User: The target is the preprotein translocase subunit SecB from Flavobacteriaceae: MDKENKKLDIDIRYANINVSKFSQFDLKDEFDKESKPLVNFNSNFQFKVFPDKEMITCIVSVNVSIIETGESFCELNVENEFEIKPLAKIVKIEAEDKHNVPTEILRTIVSLSVSTVRGILYEKSKGSIIQGEVYPLINPMSLFEKKN
The starting design is a 74-residue minibinder: MKKKEVIDVQIFNFKISDGGDPYELSDDLSKSYFEDPNGDYYEYMELIDREEIEDEDGDKWLRSVYDVIRVTNQ

Folding the sequences together gives this model.
């Protein structure tokens, strides 16, 4: 009996991207634009799972704030829609509106969603005090296998 | 000689009720890694704080705070 053959055989497709919110706020304090302030990226990830439609939506909400003052500089909400085939077969419904999705799938979805948000935030922040800041990379650790 | 410095802070919140395991996702992000193509440095995230929080609507989130650490090789 081969225990190592239990792999998820799924297809993931990026179906849609929707920027549902972008706001940029004036700061009370003047920062030296040439010194670039330290920023804090606060990211919310919410998943909506639709097994019958073979869809998962990853909603990413990012708040960029100035660490020194705590002031919010901008907010960005992006809804990332993915087709996952098959989905209903691999999802456990544990309660009303609670779905147990394998973490490997959610990790992939987060990585793809973050890449999208990075590009959108970079473009939307042009001409601001955070121009050129890149929302940090999320790189799966699959490249760091240990072998005996 | 290697030099470590914190270059950024990231906060990731995973909604607890959505499915999946938010603690496992939070741990996976602490394994995030970037290597400069020129080989001058690499960067990773180090989990420095983690707590369950409740927002104004009563929704619960796993809040994870990460330092982004750059390691420069001499």
């Amino acid at each position: 009996m081969d225990k190592e053959n239990k792999k998820l055989d799924i297809d993931i497709r990026y179906a849609n991207i929707n920027v549902s919110k972008f706001s940029q706020f004036d700061l009370k304090d003047e920062f030296d634009k040439e010194s670039k302030p330290l920023v804090n990226f606060n990211s919310n990830f919410q998943f909506k799972v639709f097994p019958d439609k073979e869809m998962i939506t990853c909603i990413v909400s990012v708040n960029v704030s100035i660490i020194e003052t705590g002031e919010s500089f901008c907010e960005l909400n992006v809804e990332n829609e993915f087709e996952i085939k098959p989905l209903a077969k691999i999802v456990k419904i544990e309660a009303e509106d609670k779905h147990n999705v394998p973490t490997e799938i959610l990790r992939t979805i987060v990585s793809l969603s973050v890449s999208t948000v990075r590009g959108i935030l970079y473009e939307k922040s042009k001409g601001s005090i955070i121009q050129g800041e890149v929302y940090p990379l999320i790189n799966p650790m699959s490249l760091f296998e240990k072998k005996n | 000689m290697k030099k470590k410095e914190v270059i950024d802070v990231q906060i990731f919140n995973f909604k607890i009720s959505d499915g999946g395991d938010p603690y496992e996702l939070s741990d996976d992000l602490s394994k995030s890694y970037f290597e400069d193509p020129n080989g001058d440095y690499y960067e990773y995230m180090e989990l420095i704080d983690r707590e369950e929080i409740e927002d104004e609507d009563g929704d619960k989130w796993l809040r994870s705070v990460y330092d982004v650490i750059r390691v420069t090789n001499q």
Where does it sit?

Expert: The binder's first strand pairs with the target strand running through F41, S43 and F45, while its helix lies against target T103, L106 and R107. Every structure and outcome here is a computed prediction, not a laboratory measurement.

User: How does I11->N + N13->W in the binder alter the interaction?

Expert: The predicted interaction is greatly diminished. Both residues start in the paired strand, where I11 rests against target N42 and the N13 side chain hydrogen-bonds to target N42, N44 and the S43 backbone. The mutant has no reliable placement. Losing that packing and polar network may explain it, but the two effects cannot be separated.

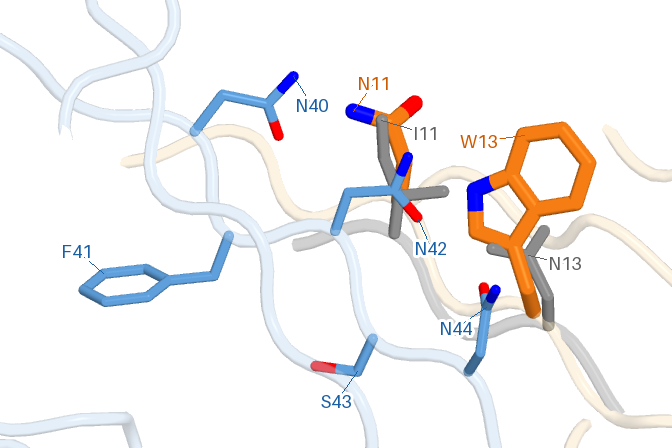
I11->N + N13->W is overlaid on the earlier pose near target N40 to N44, with old side chains gray, new ones orange and target residues blue. Only one of the repeated predictions is pictured each time, with dashes for its possible hydrogen bonds; only those that persist from model to model count as bonds in the text.

User: Does V9->I favour or disfavour binding?

Expert: It favours predicted binding, and this mutant becomes the current lead. V9, early in the first strand, only grazes target V39, N40 and F41. I9 packs against target N40 and I67 and forms a backbone hydrogen bond with F41, so the strand appears better seated.

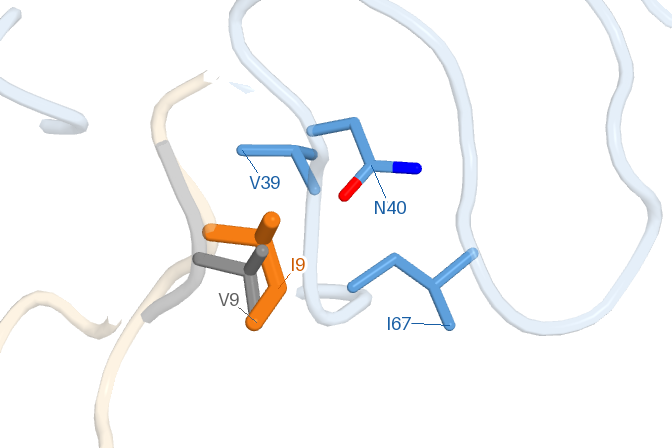
V9->I is shown beside target V39, N40 and I67.

User: Does I9->W + L25->T help or hurt?

Expert: It hurts badly in the prediction. L25, on the binder helix, nestles among target F47, T103, L106 and R107, and the mutant finds no dependable pose. Threonine may underfill that largely nonpolar patch, or tryptophan may crowd target N40 and I67.

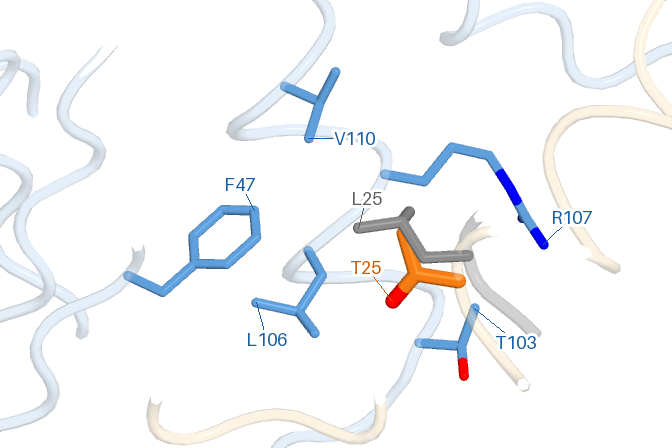
L25->T is shown with target F47, T103, L106, R107 and V110.

User: Should I9->L + L25->Q bind worse than the current lead, or not?

Expert: It is expected to bind far worse, and no convincing complex emerges. Leucine changes the branching beside target N40 and I67, while glutamine brings a polar amide toward target F47 and L106. Burying an amide is often costly, though either substitution could be responsible.

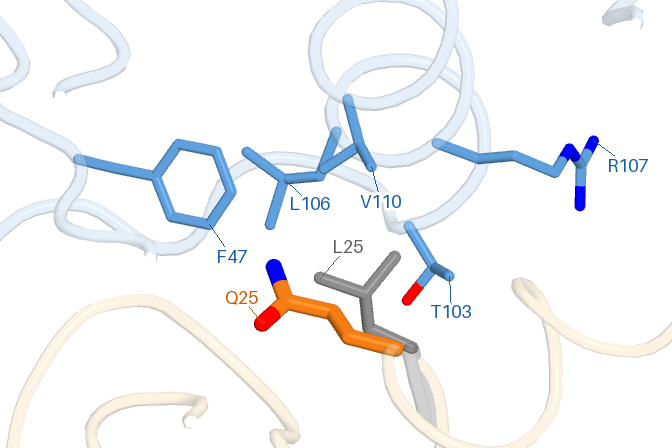
L25->Q is overlaid on the earlier pose near target F47, T103, L106, R107 and V110.

User: What does I9->T do to the interaction?

Expert: It leaves the modelled interaction about the same, so the current lead keeps I9. T9 makes no lasting target contact, and binder F12 loses its packing against target I138. Those contacts seem dispensable here, perhaps because threonine, beta-branched like isoleucine, still suits a strand.

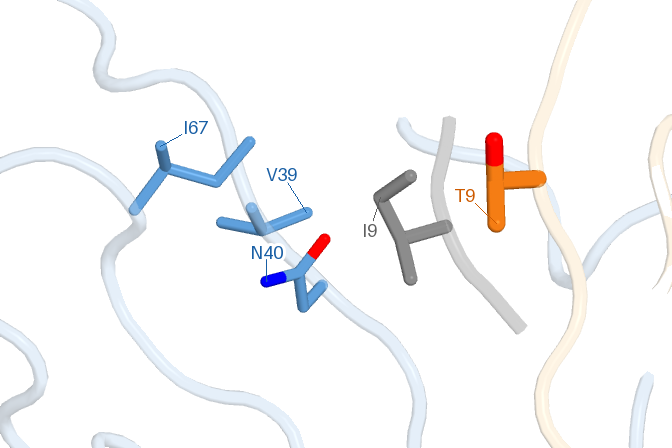
I9->T is shown beside target V39, N40 and I67.

User: Is F14->A favourable or unfavourable for binding?

Expert: It is predicted to be strongly unfavourable. F14, in the first strand, lies against target F45, and the mutant cannot be placed with confidence. A methyl group probably cannot replace the ring's hydrophobic surface.

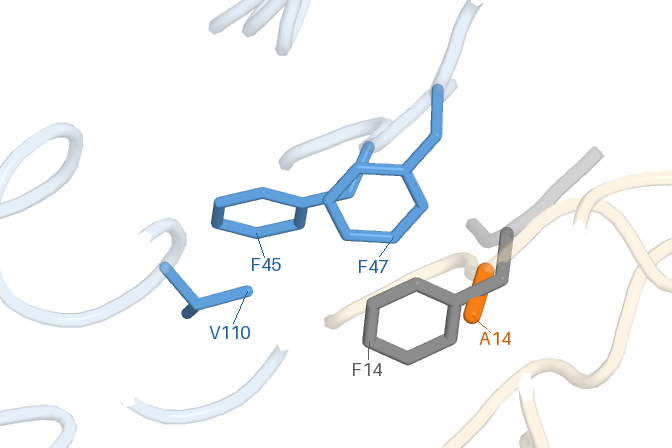
F14->A is shown with target F45, F47 and V110.

User: Does N13->Y help or hurt?

Expert: It hurts predicted binding severely, leaving no trustworthy pose. Asparagine's compact amide links target N42, S43 and N44, an arrangement that a bulky tyrosine ring is unlikely to reproduce.

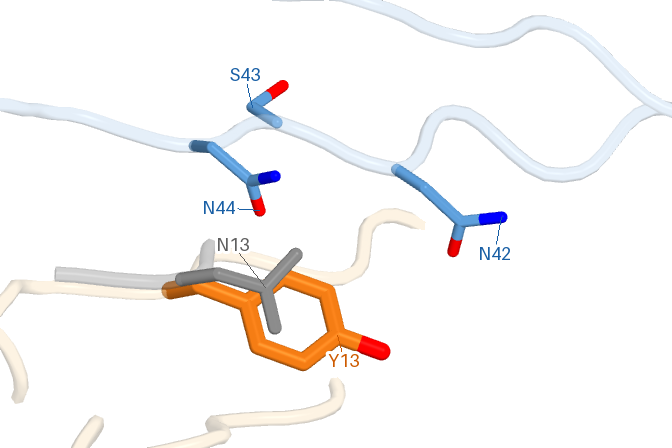
N13->Y is shown beside target N42, S43 and N44.

User: Should I9->V + Y66->F bind worse than the current lead, or not?

Expert: It is expected to bind far better, and it becomes the current lead. The restored V9 keeps isoleucine's packing against target N40 and I67, and its backbone now bonds to V39 as well as F41. Binder D8 gains a hydrogen bond to the target V39 backbone and binder F14 reaches target F47, although binder F12 loses target S43 and I138, and binder E24 loses its hydrogen bond to target T103.

Position 66, in the third strand, has no stable target contact before or after. Yet Y66->F is now the only difference from the start, so removing that hydroxyl presumably acts indirectly, perhaps through the binder's own packing.

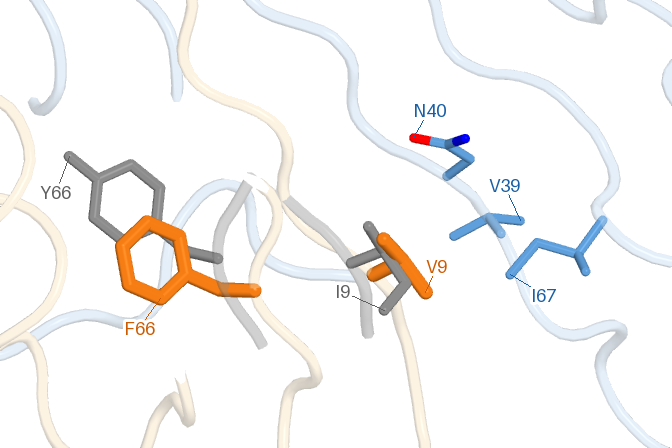
I9->V + Y66->F is shown with target V39, N40 and I67.

User: How does L25->K change the interaction?

Expert: The computed interaction is much diminished, with no reliable pose. This substitution isolates position 25. Lysine would put a positive charge beside target R107 and against hydrophobic F47 and L106, which plausibly suits neither.

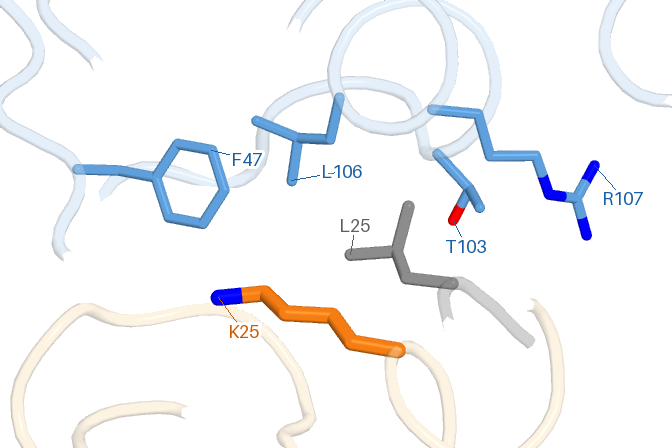
L25->K is shown among target F47, T103, L106 and R107.

User: Does L25->F + Y33->Q favour or disfavour binding?

Expert: It strongly disfavours modelled binding. F25 retains target F47 and L106 but loses T103 and R107. In a binder loop, Y33 rests against target N139, which Q33 only brushes. The binder also shifts, and its D8 and V9 lose their hydrogen bonds to target V39. A rigid ring may fit leucine's place poorly, but the loop substitution could contribute too.

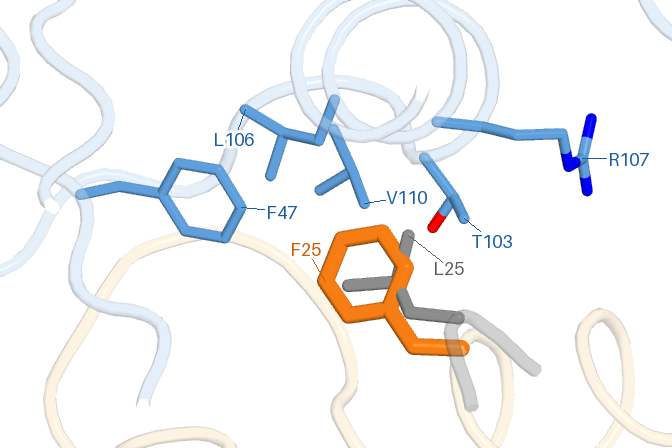
L25->F is shown with target F47, T103, L106, R107 and V110.

User: Will L29->V help or hurt?

Expert: It is predicted to hurt a great deal. L29 extends from the binder helix to target F45, V110 and V114, whereas V29 touches target I138 instead. Binder F14 also loses target F47. Valine is hydrophobic too, but apparently too short to fill this space.

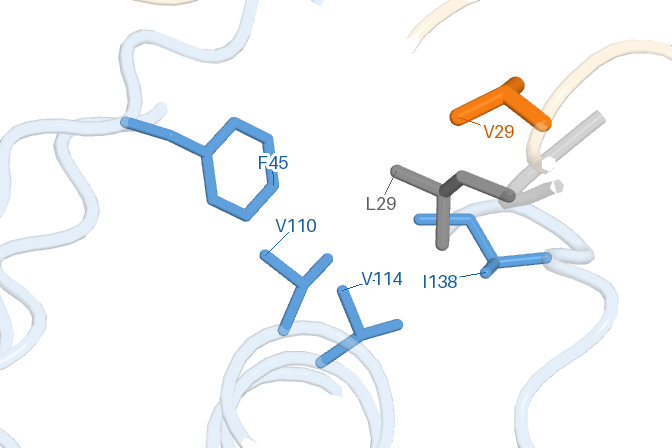
L29->V is shown near target F45, V110, V114 and I138.

User: Should F14->I + W61->H bind worse than the current lead, or not?

Expert: Its predicted binding is far worse. F14 meets target F45, F47 and V110, while I14 keeps only F45. W61, in the third strand, covers target N44 and Q46, while H61 makes no persistent contact. Both smaller side chains give up packing, so either may account for the drop.

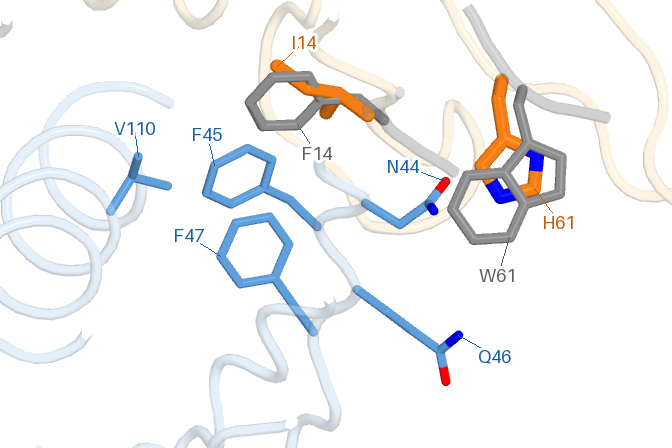
F14->I + W61->H is shown with target N44, F45, Q46, F47 and V110.

User: How does N13->M affect the interaction?

Expert: The predicted interaction is sharply diminished. M13 preserves the backbone pairing with target S43 and F45 and still leans on N44. However, the side-chain hydrogen bonds to target N42, N44 and the S43 backbone disappear, suggesting that pairing and packing alone are not enough here.

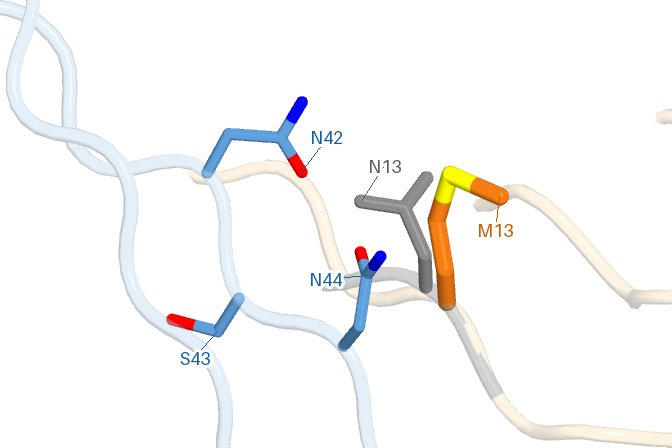
N13->M is shown beside target N42, S43 and N44.

User: Is binding favoured or disfavoured by V9->F + W61->Y?

Expert: It is heavily disfavoured in the prediction. F9 merely skims target N40 and P136, without valine's backbone bonds to V39 and F41. Y61 keeps target N44 but loses Q46. The binder shifts, and new contacts, including a backbone bond from its G19 to target V101, do not compensate. The ring at 9 may pry the strand away, though neither substitution is tested alone.

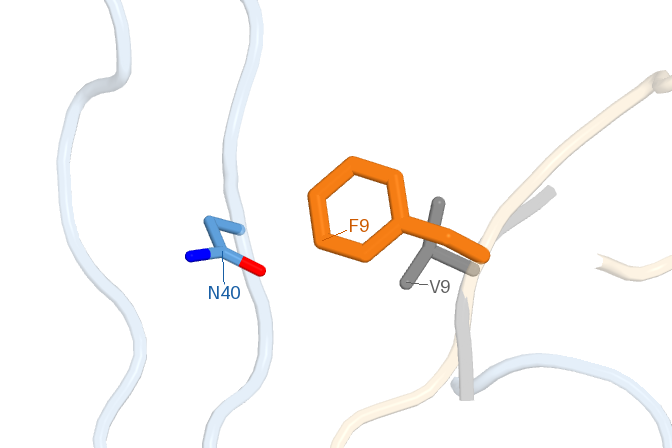
V9->F is shown near target N40, with the old binder overlaid on the new pose.

User: Does F14->W + E35->D help or hurt?

Expert: It hurts computed binding greatly. W14 touches the same target residues as F14, namely F45, F47 and V110, and binder loop position 35 has no lasting target contact either way. The contacts do not explain this result.

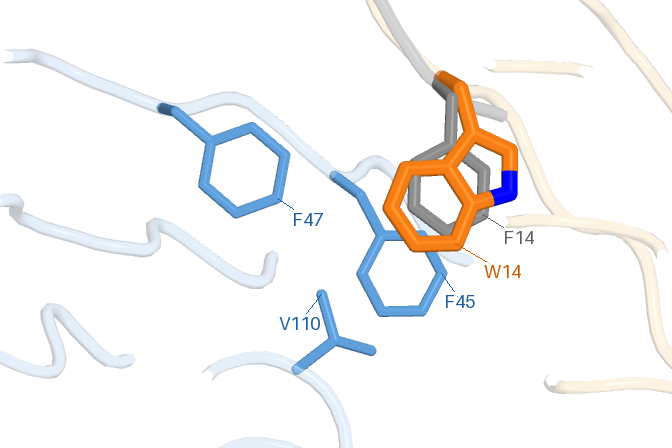
F14->W is shown with target F45, F47 and V110.

User: Should N13->R bind worse than the current lead, or not?

Expert: It is expected to bind far worse. R13 keeps the backbone pairing and a hydrogen bond to target N44, but loses the side-chain bonds to N42 and the S43 backbone. Binder D8 and V9 also lose their bonds to target V39. Asparagine's short reach and geometry probably matter beyond its polarity.

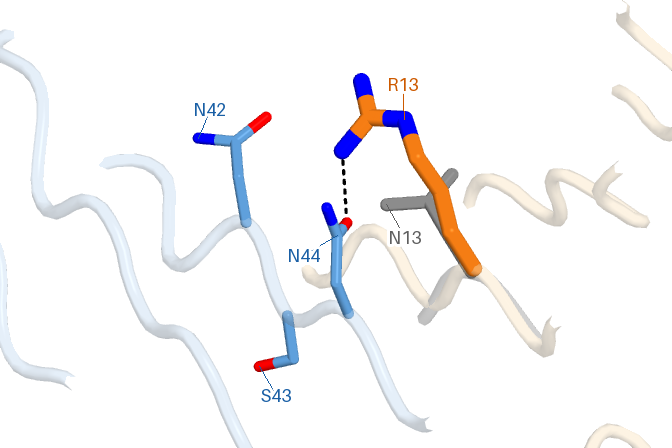
N13->R is shown beside target N42, S43 and N44.

User: Which design is best overall?

Expert: The best is the starting design with Y66->F alone, since position 9 returns to valine. It has a confidently modelled interface and is predicted to bind far better than the start. Its sequence is: MKKKEVIDVQIFNFKISDGGDPYELSDDLSKSYFEDPNGDYYEYMELIDREEIEDEDGDKWLRSVFDVIRVTNQ

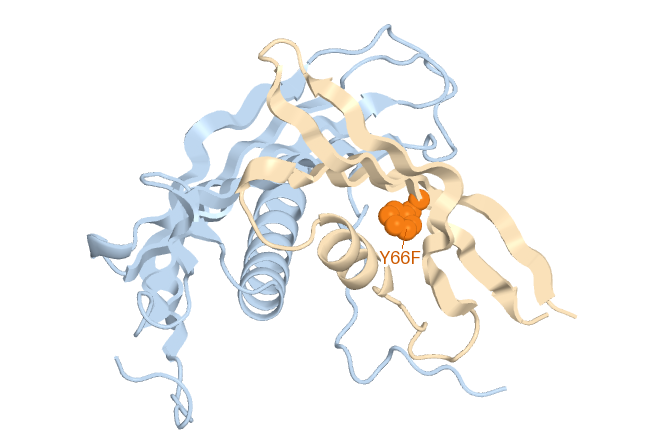
The final complex shows the target in pale blue and the binder in pale orange, with the Y66->F side chain as orange spheres.

User: What does this target want from a binder?

Expert: The predictions favour a binder strand, from V9 to K15, whose backbone pairs with target V39, F41, S43 and F45. Along it, they favour a beta-branched residue at 9, asparagine at 13 to bridge target N42, S43 and N44, and phenylalanine at 14 against target F45, F47 and V110.

On the binder helix, they favour leucines at 25 and 29, filling the hydrophobic surface between the target's strand and helix, while acidic E24 and D28 form salt bridges with target R107. The best design also has W61 over target N44 and Q46, though that position is never varied alone, and F66, which seems to help indirectly.

The predictions argue against long or aromatic replacements at 13, truncation at 14, lysine at 25 and shortening at 29. Large rings at 9, other replacements at 14 and 25, and smaller rings at 61 also look risky, but that evidence comes only from paired substitutions.